Mutating a minibinder against a Sphingobacterium sigma-70 factor

The starting design is a 90-residue minibinder with a helix and four strands, modelled against an RNA polymerase sigma-70 factor from Sphingobacterium. All structures and binding effects here come from computation, not experiment.

Target sequence: MKNYNTYSEKELQNAIAEGDLQAFNEFYNRYVDNLIHFVHGKLDDLEESKDIVQEIFVTIWREKEAITLINSISSYLYRIAINKSLNIFRRGKIEAKYIASLGDYLANQQVTLEEISLEEEQEKTLQNALKELPEKMRLIFELRYYKGKSNQEIADLLNISIQTVSTQMKRALKTIRKHTQILVFMAILINL

Starting binder: SEVLKEAAEEAAEKLEELLELMGDFEEIDIIIYESDSGNQVIIILLTEEVEDEDGEEVEKETLGIFVVRPKDDDDDDEVEVILVFSGEIN

Computed backbone of the complex, before any changes:
């Protein structure tokens, strides 16, 4: 007779990854009320909060084989809860103070998770989008963002008007946007 | 700190300029807020009109959250700007 209530978080995580439904039930019982309380505090809508929390646990069970790669499954639960809560945010119902506090929480979780493969995926996405640009657009984009040239310097270098540089840059950015989420792409550019 | 505040203002200005170039947004709202932990948080709300699957015009709202904080705990001169959330909201 296994006594799951004595299992550590990591022991439950490993057992869940092996398909142990009783370990999953113990994990659910440990976190469900705290997650509902946490989400309800952000949304002020108990039924929506319960729905979000149920989706989280369904996701964990469906992807259980991958959860052994997670450093802290409790932190992962709260990260999912925050992201789902933010996706249903309505302007004026959640104040900037709460959004900022969620931002702090997510920043701490992102630092502790060290998602190297995610950074590589974002860079690959940008490189793939660049390949779809016509050669002239790609050159203008690269001169601007990888070589640090001003629009005037690009215009002089390529012997074209500054208006043409601006137009081609705008088209390049719009094309890249089709392949990436706009804010993810902007995060990459602001850190170049 | 003043270093973080200046970095956040510079980042927000660059983000706004890029958004003006990249799209025809109905509304761009950018708010910088100092969190309780002392970080600067840039909150971006983008509103644009898109067509749904039925061809009807609907508004799409996207929320973005950037956190501006010291890059190393012991070095206040270097800052980092981290996107921590980007997604559609209802």
């Amino acid at each position: 007779m296994k006594n799951y209530n004595t299992y550590s978080e990591k022991e439950l995580q490993n057992a869940i990854a092996e398909g142990d439904l009783q370990a999953f039930n113990e994990f659910y019982n440990r976190y469900v009320d705290n997650l509902i309380h946490f989400v309800h505090g952000k949304l002020d809508d108990l039924e929506e909060s319960k729905d979000i929390v149920q989706e989280i646990f369904v996701t964990i069970w469906r992807e259980k084989e991958a959860i052994t790669l997670i450093n802290s499954i409790s932190s992962y639960l709260y990260r999912i809860a925050i992201n789902k809560s933010l996706n249903i945010f309505r302007r004026g119902k959640i104040e900037a103070k709460y959004i900022a506090s969620l931002g702090d929480y997510l920043a701490n979780q992102q630092v502790t998770l060290e998602e190297i493969s995610l950074e590589e995926e974002q860079e690959k996405t940008l490189q793939n989008a660049l390949k779809e640009l016509p050669e002239k657009m790609r050159l203008i984009f690269e001169l601007r963002y990888y070589k640090g040239k001003s629009n005037q310097e690009i215009a002089d270098l390529l012997n074209i008007s500054i208006q043409t540089v601006s137009t081609q840059m705008k088209r390049a950015l719009k094309t890249i946007r089709k392949h990436t989420q706009i804010l993810v792409f902007m995060a990459i550019l602001i850190n170049l | 700190s003043e270093v973080l505040k200046e970095a956040a203002e510079e980042a927000a200005e660059k983000l706004e300029e890029l958004l003006e170039l990249m799209g025809d947004f109905e509304e761009i709202d950018i708010i910088i807020y100092e969190s309780d932990s002392g970080n600067q948080v840039i909150i971006i709300l983008l509103t644009e009109e898109v067509e749904d699957e039925d061809g009807e015009e609907v508004e799409k709202e996207t929320l973005g959250i950037f956190v501006v904080r010291p890059k190393d705990d012991d070095d206040d001169d270097e800052v980092e700007v981290i996107l921590v959330f980007s997604g559609e909201i209802n």

The binder's helix lays L15, L18, L19 and M22 on a largely hydrophobic target surface that includes L173, I182, M186 and I190. Its strands cover target L183 and a helical stretch from N83 to A107, where binder S35, S37 and N39 hydrogen-bond to target D104. Each round mutates the parent, meaning the best binder so far, and is compared with it.

1. What does N90Y do at the binder's last residue? Prediction: binding is essentially unchanged. N90 only grazes the target, while tyrosine rests on target N87 and forms hydrogen bonds involving the backbone with N87 and R90. These additions bring no evident benefit, and the parent stays.

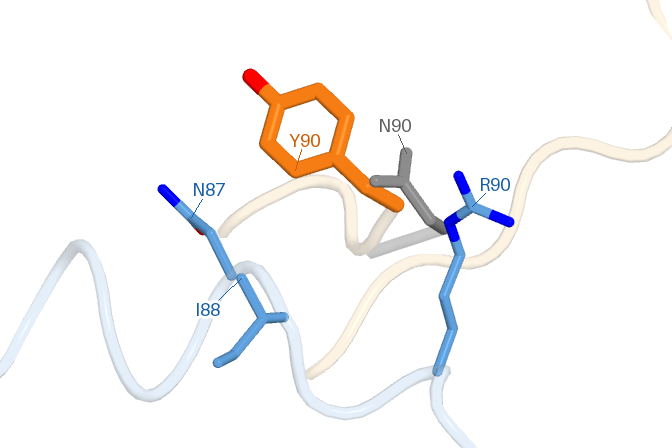
N90Y near target N87, I88 and R90, with the old side chain gray, the new one orange and the target blue, as in all close-ups. Dashes in these pictures mark polar contacts in a single prediction; the text counts only contacts that most of the models share.

2. How does E61L/F85Y, in strands 3 and 4, fare? Prediction: it is about as likely to bind, by the model. Position 61 hardly reaches the target either way. Y85 keeps the ring contacts with target N83 and L86 and adds a hydrogen bond to N83, but binder D29 and L45 lose target R91. Gains and losses may cancel, and neither mutation is kept.

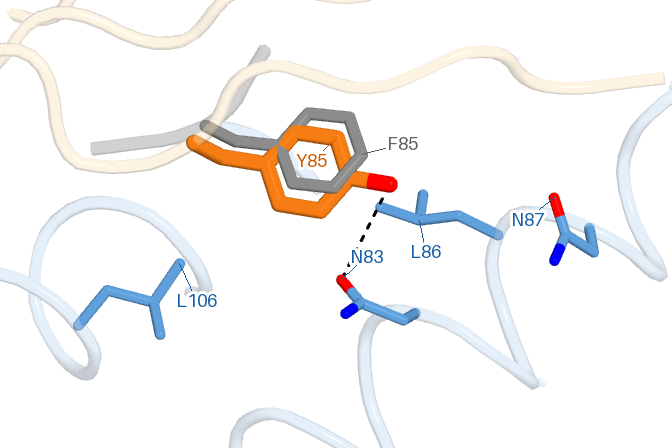
F85Y with target N83, L86, N87 and L106.

3. What follows from L21W in the helix? Prediction: the design is level with the parent by the score. Leucine touches target L173, and tryptophan also reaches S166 and M169. There seems to be room for a large ring but no reward for it, so L21 stays.

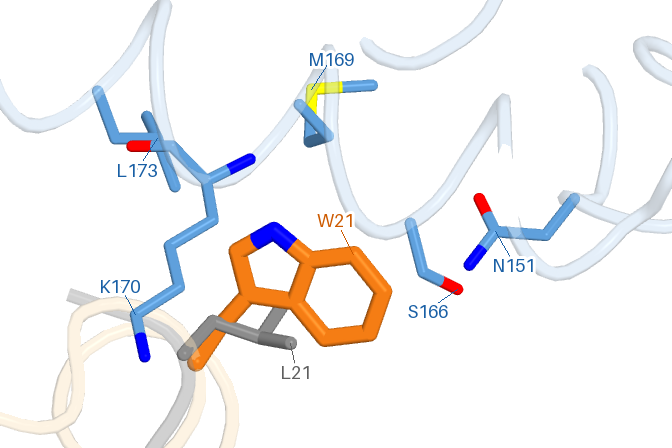
L21W with target S166, M169, K170 and L173.

4. What about D24E/L46N, in a loop and strand 2? Prediction: binding is much the same. The longer E24 forms a salt bridge with target K174, while polar N46 gives up leucine's contact with target L183. One may offset the other, or both may matter little. The parent is retained.

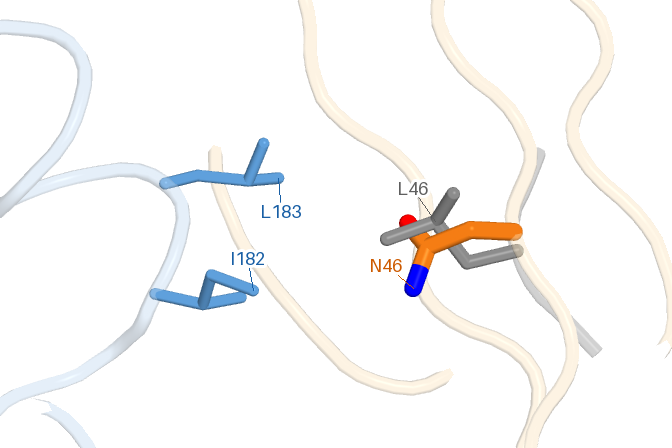
L46N with target I182 and L183.

5. What is the effect of L83V in strand 4? Prediction: this is expected to be a weaker binder. Leucine spans target L183, V184 and A187, whereas the shorter valine reaches only A187. Binder F66 picks up L183, but the lost packing plausibly goes uncompensated in this variant. L83 stays.

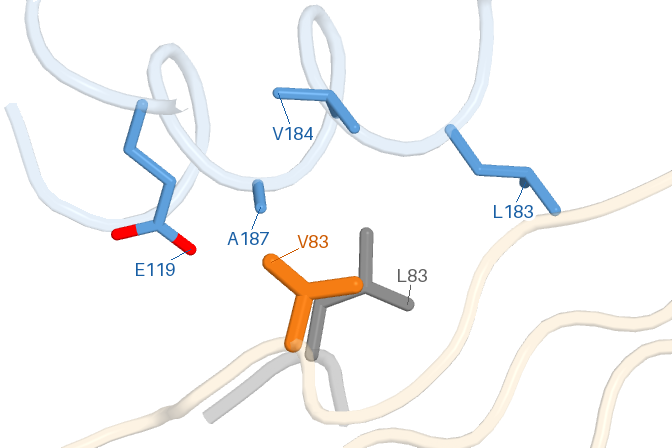
L83V with target L183, V184 and A187.

6. How does I89E, at the end of strand 4, compare? Prediction: binding is stronger. Isoleucine lies against target N87 and F89, while glutamate only brushes N87. Elsewhere, binder E61 and T62 gain target R90 and L183, and D29, L45 and L46 lose contacts. Glutamate may suit an exposed edge, but the contacts do not clearly explain the gain. I89E joins the parent.

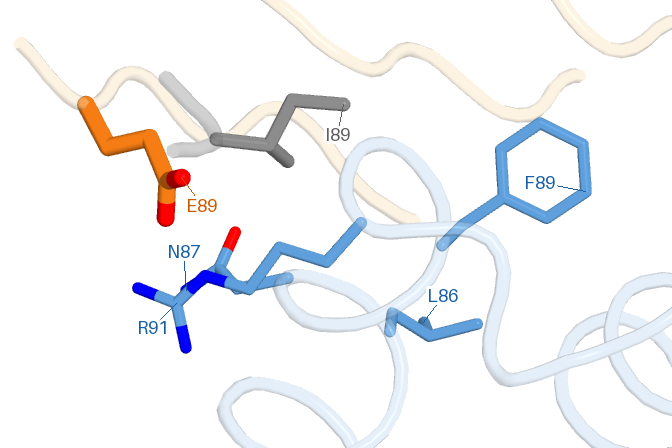
I89E with target L86, N87, F89 and R91.

7. What happens with V41W in strand 2? Prediction: the design is less likely to bind, by the model. Valine sits on target A100. Tryptophan extends to G103 and D104 and hydrogen-bonds to D104, but binder S37 and N39 lose their own bonds to that aspartate. The bulky ring probably disrupts a polar network worth more than its new contacts, and it is dropped.

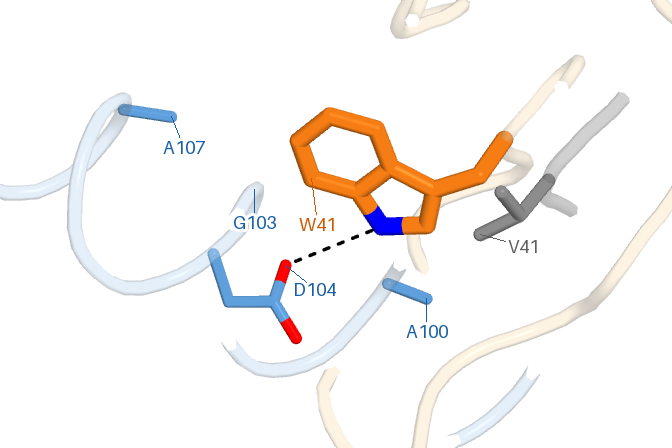
V41W with target A100, G103, D104 and A107.

8. What does L21K do in the helix? Prediction: it is inferior by the score. Lysine loses leucine's packing on target L173 and puts a positive charge near target R144. Since tryptophan keeps that packing and is tolerated, lost hydrophobic contact and charge repulsion are both likely causes. The parent keeps L21.

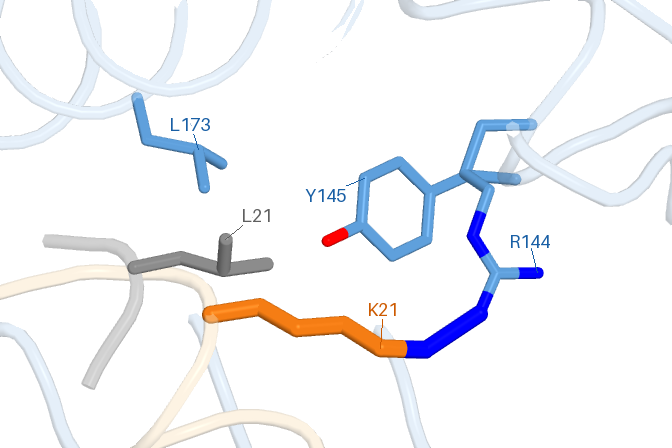
L21K with target R144, Y145 and L173.

9. How does M22Y/S35N, in the helix and strand 1, turn out? Prediction: binding is far weaker. M22 nestles among target L173, I182, F185 and M186, with a backbone hydrogen bond to R177. Tyrosine leans on R177 but loses that bond and F185. N35 keeps serine's bond to target D104 and adds one to the A100 backbone. A rigid ring may fit poorly where flexible methionine sits, though neither mutation is tested alone. Both are discarded.

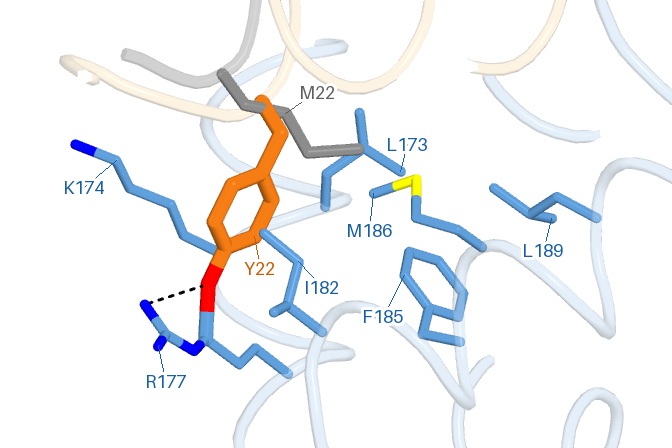
M22Y with target L173, R177, I182, F185 and M186.

10. What comes of Y33E/L46F, in strands 1 and 2? Prediction: this is expected to be a stronger binder. E33 touches target A96, K97 and A100, just as tyrosine does. F46 settles against target I182, which leucine only skims in this parent, and binder F66 gains target L183. Fuller hydrophobic packing may help, as may an acid near K97, but the credit cannot be divided. Both mutations are carried forward.

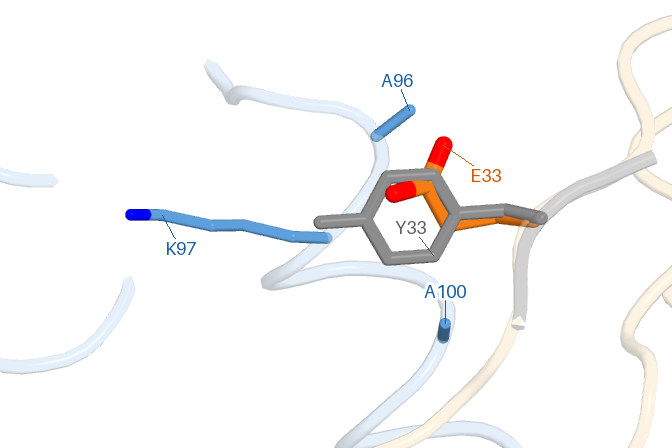
Y33E with target A96, K97 and A100.

11. Where does E33R/V41I, in the same two strands, leave the design? Prediction: it ties with the parent by the score. Arginine keeps target A100 but loses A96 and K97. Isoleucine holds A100 and reaches target D104, apparently without the disruption that tryptophan causes. The parent is unchanged.

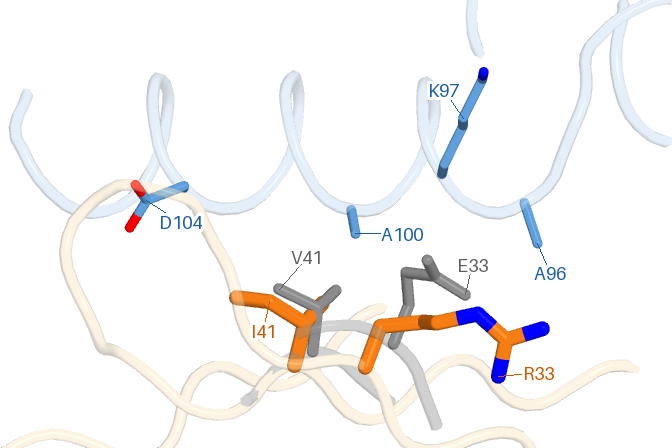
E33R/V41I with target A96, K97, A100 and D104.

12. What is the effect of L63Q in strand 3? Prediction: the design is more likely to bind, by the model. Leucine lies on target L86 and F89. Glutamine keeps L86 and hydrogen-bonds to target N83, N87 and R90, including the N83 backbone, while binder I31 takes up F89. An amide both donates and accepts hydrogen bonds, which probably suits this polar patch. L63Q enters the parent.

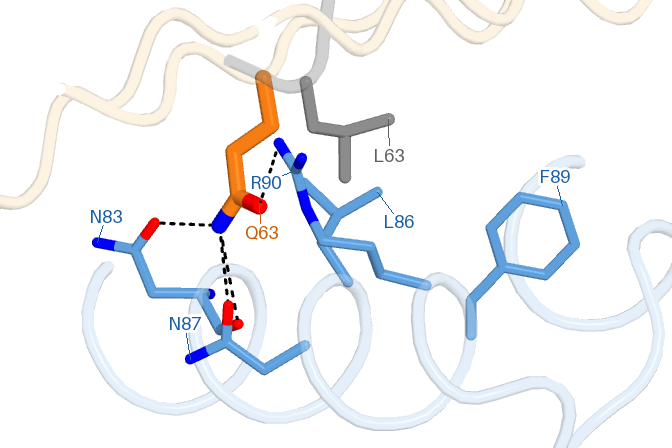
L63Q with target N83, L86, N87, F89 and R90.

13. How does F66Y in strand 3 compare? Prediction: binding is about equal. Phenylalanine covers target L183, A187 and I190. Tyrosine adds a hydrogen bond to the L183 backbone but loses I190, and binder L83 loses A187. This looks like an even trade, and F66 stays.

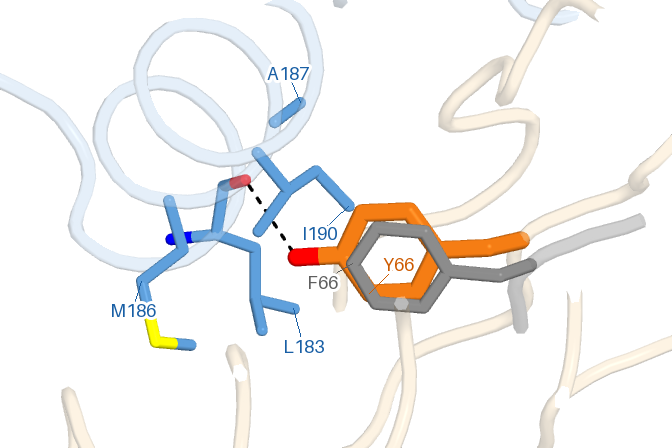
F66Y with target L183, M186, A187 and I190.

14. What about Q63E/F85Y, in strands 3 and 4? Prediction: this is expected to be a comparable binder. E63 keeps a hydrogen bond to target N83 and forms a salt bridge with R90, but gives up the bonds to N87 and the N83 backbone. Y85 retains target R79, I82 and L86 while losing N83. The salt bridge may make up for the missing bonds. Neither mutation is adopted.

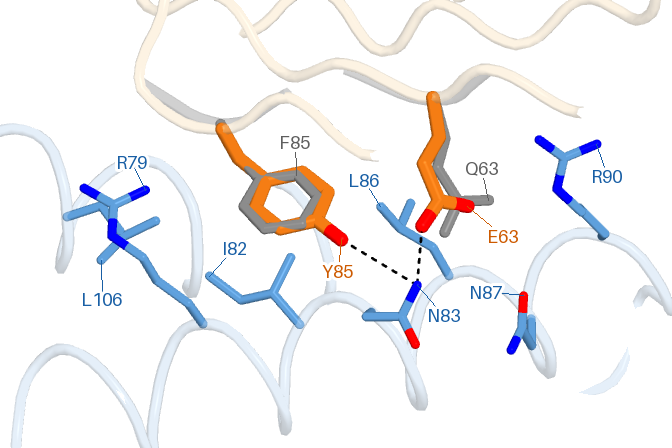
Q63E/F85Y with target R79, I82, N83, L86, N87 and R90.

15. What does E33R in strand 1 do alone? Prediction: binding shows no clear change. Of glutamate's partners, target A96, K97 and A100, arginine keeps only A96, while binder S37 gains a backbone hydrogen bond to target D104. Tolerance of the reversed charge suggests that attraction to K97 is not essential. E33 remains.

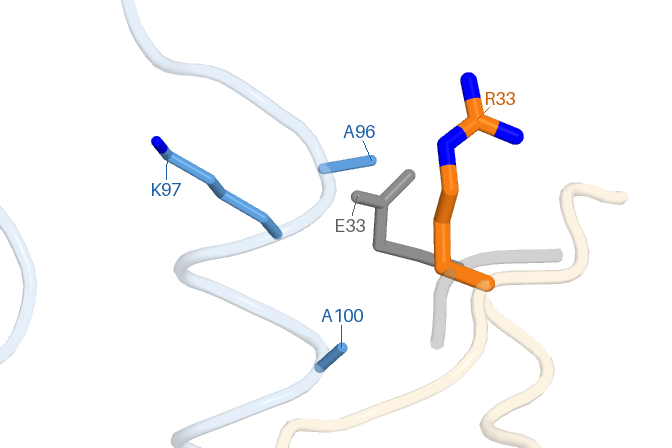
E33R with target A96, K97 and A100.

16. How does E27G/L83S, in a loop and strand 4, fare? Prediction: it is on a par with the parent by the score. Glycine removes a marginal contact with target R90. S83 leaves target L183, V184 and A187 for L106, hydrogen-bonding to its backbone, and binder K71 gains a bond to the target N191 backbone. This rearrangement may explain why serine is tolerated here while valine is not, although the parent differs and E27G is also present. Neither is kept.

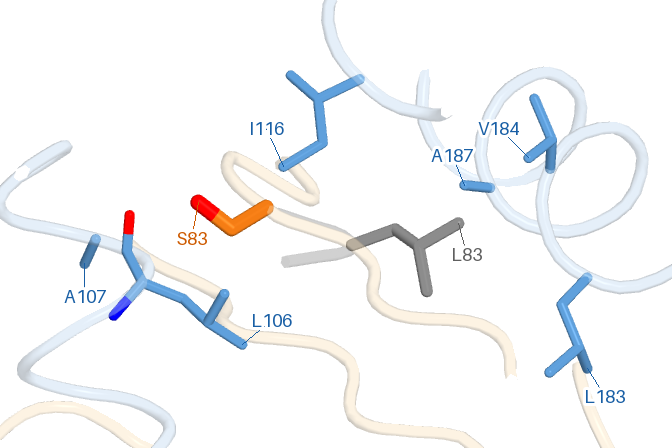
L83S with target L106, A107, L183, V184 and A187.

17. What follows from E61W in strand 3? Prediction: the design is about as likely to bind, by the model. Both side chains rest against target R90, so the ring finds no new partner, and binder T62 loses its backbone hydrogen bond to R90. The position seems permissive, and the parent stands.

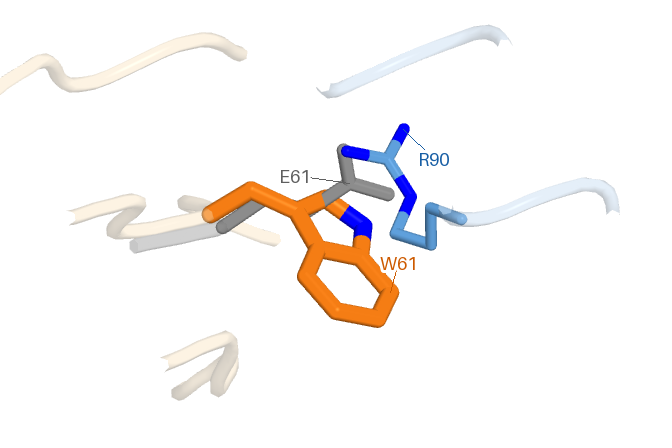
E61W with target R90.

The best design carries Y33E/L46F/L63Q/I89E. Its predicted binding is far stronger than that of the starting design, and its interface is modelled with confidence.

Final binder: SEVLKEAAEEAAEKLEELLELMGDFEEIDIIIEESDSGNQVIIILFTEEVEDEDGEEVEKETQGIFVVRPKDDDDDDEVEVILVFSGEEN

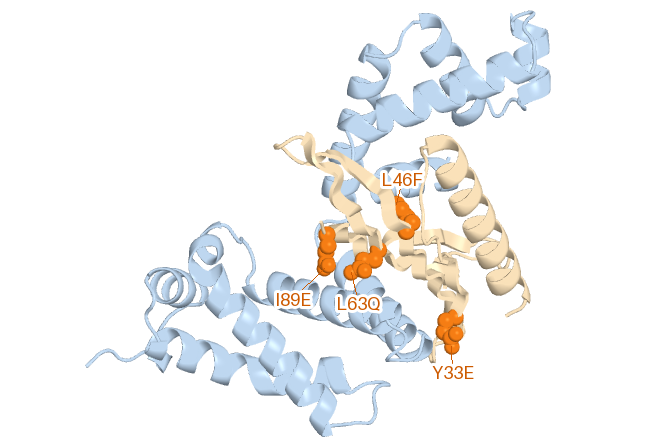
The final complex, with the target pale blue, the binder pale orange and the side chains that differ from the start as orange spheres.

The predictions favor a binder that covers the target's hydrophobic surface from L173 to I190 with nonpolar side chains. Binder L15, L18, L19 and M22 do this from the helix, and F46, F66 and L83 from the strands. Position 21 accepts leucine or tryptophan against target L173. The support for F46 comes only jointly with E33, whose charge appears dispensable.

On the other target surface, the predictions favor polar side chains where there are partners for them. Binder position 63 prefers glutamine to leucine among target N83, N87 and R90, and glutamate is tolerated alongside F85Y. Position 89 prefers glutamate to isoleucine, and it hydrogen-bonds to target N87 in the final model. Binder S35, S37 and N39 surround target D104, with a compact valine or isoleucine at 41, while I43, I65 and F85 supply nearby packing.

The mutations to avoid, by the model, are lysine at 21, tryptophan at 41, valine at 83 and the pair M22Y/S35N. Larger rings or added hydroxyls at binder positions 21, 61, 66, 85 and 90 bring no predicted gain, so a new contact is best weighed against those it displaces.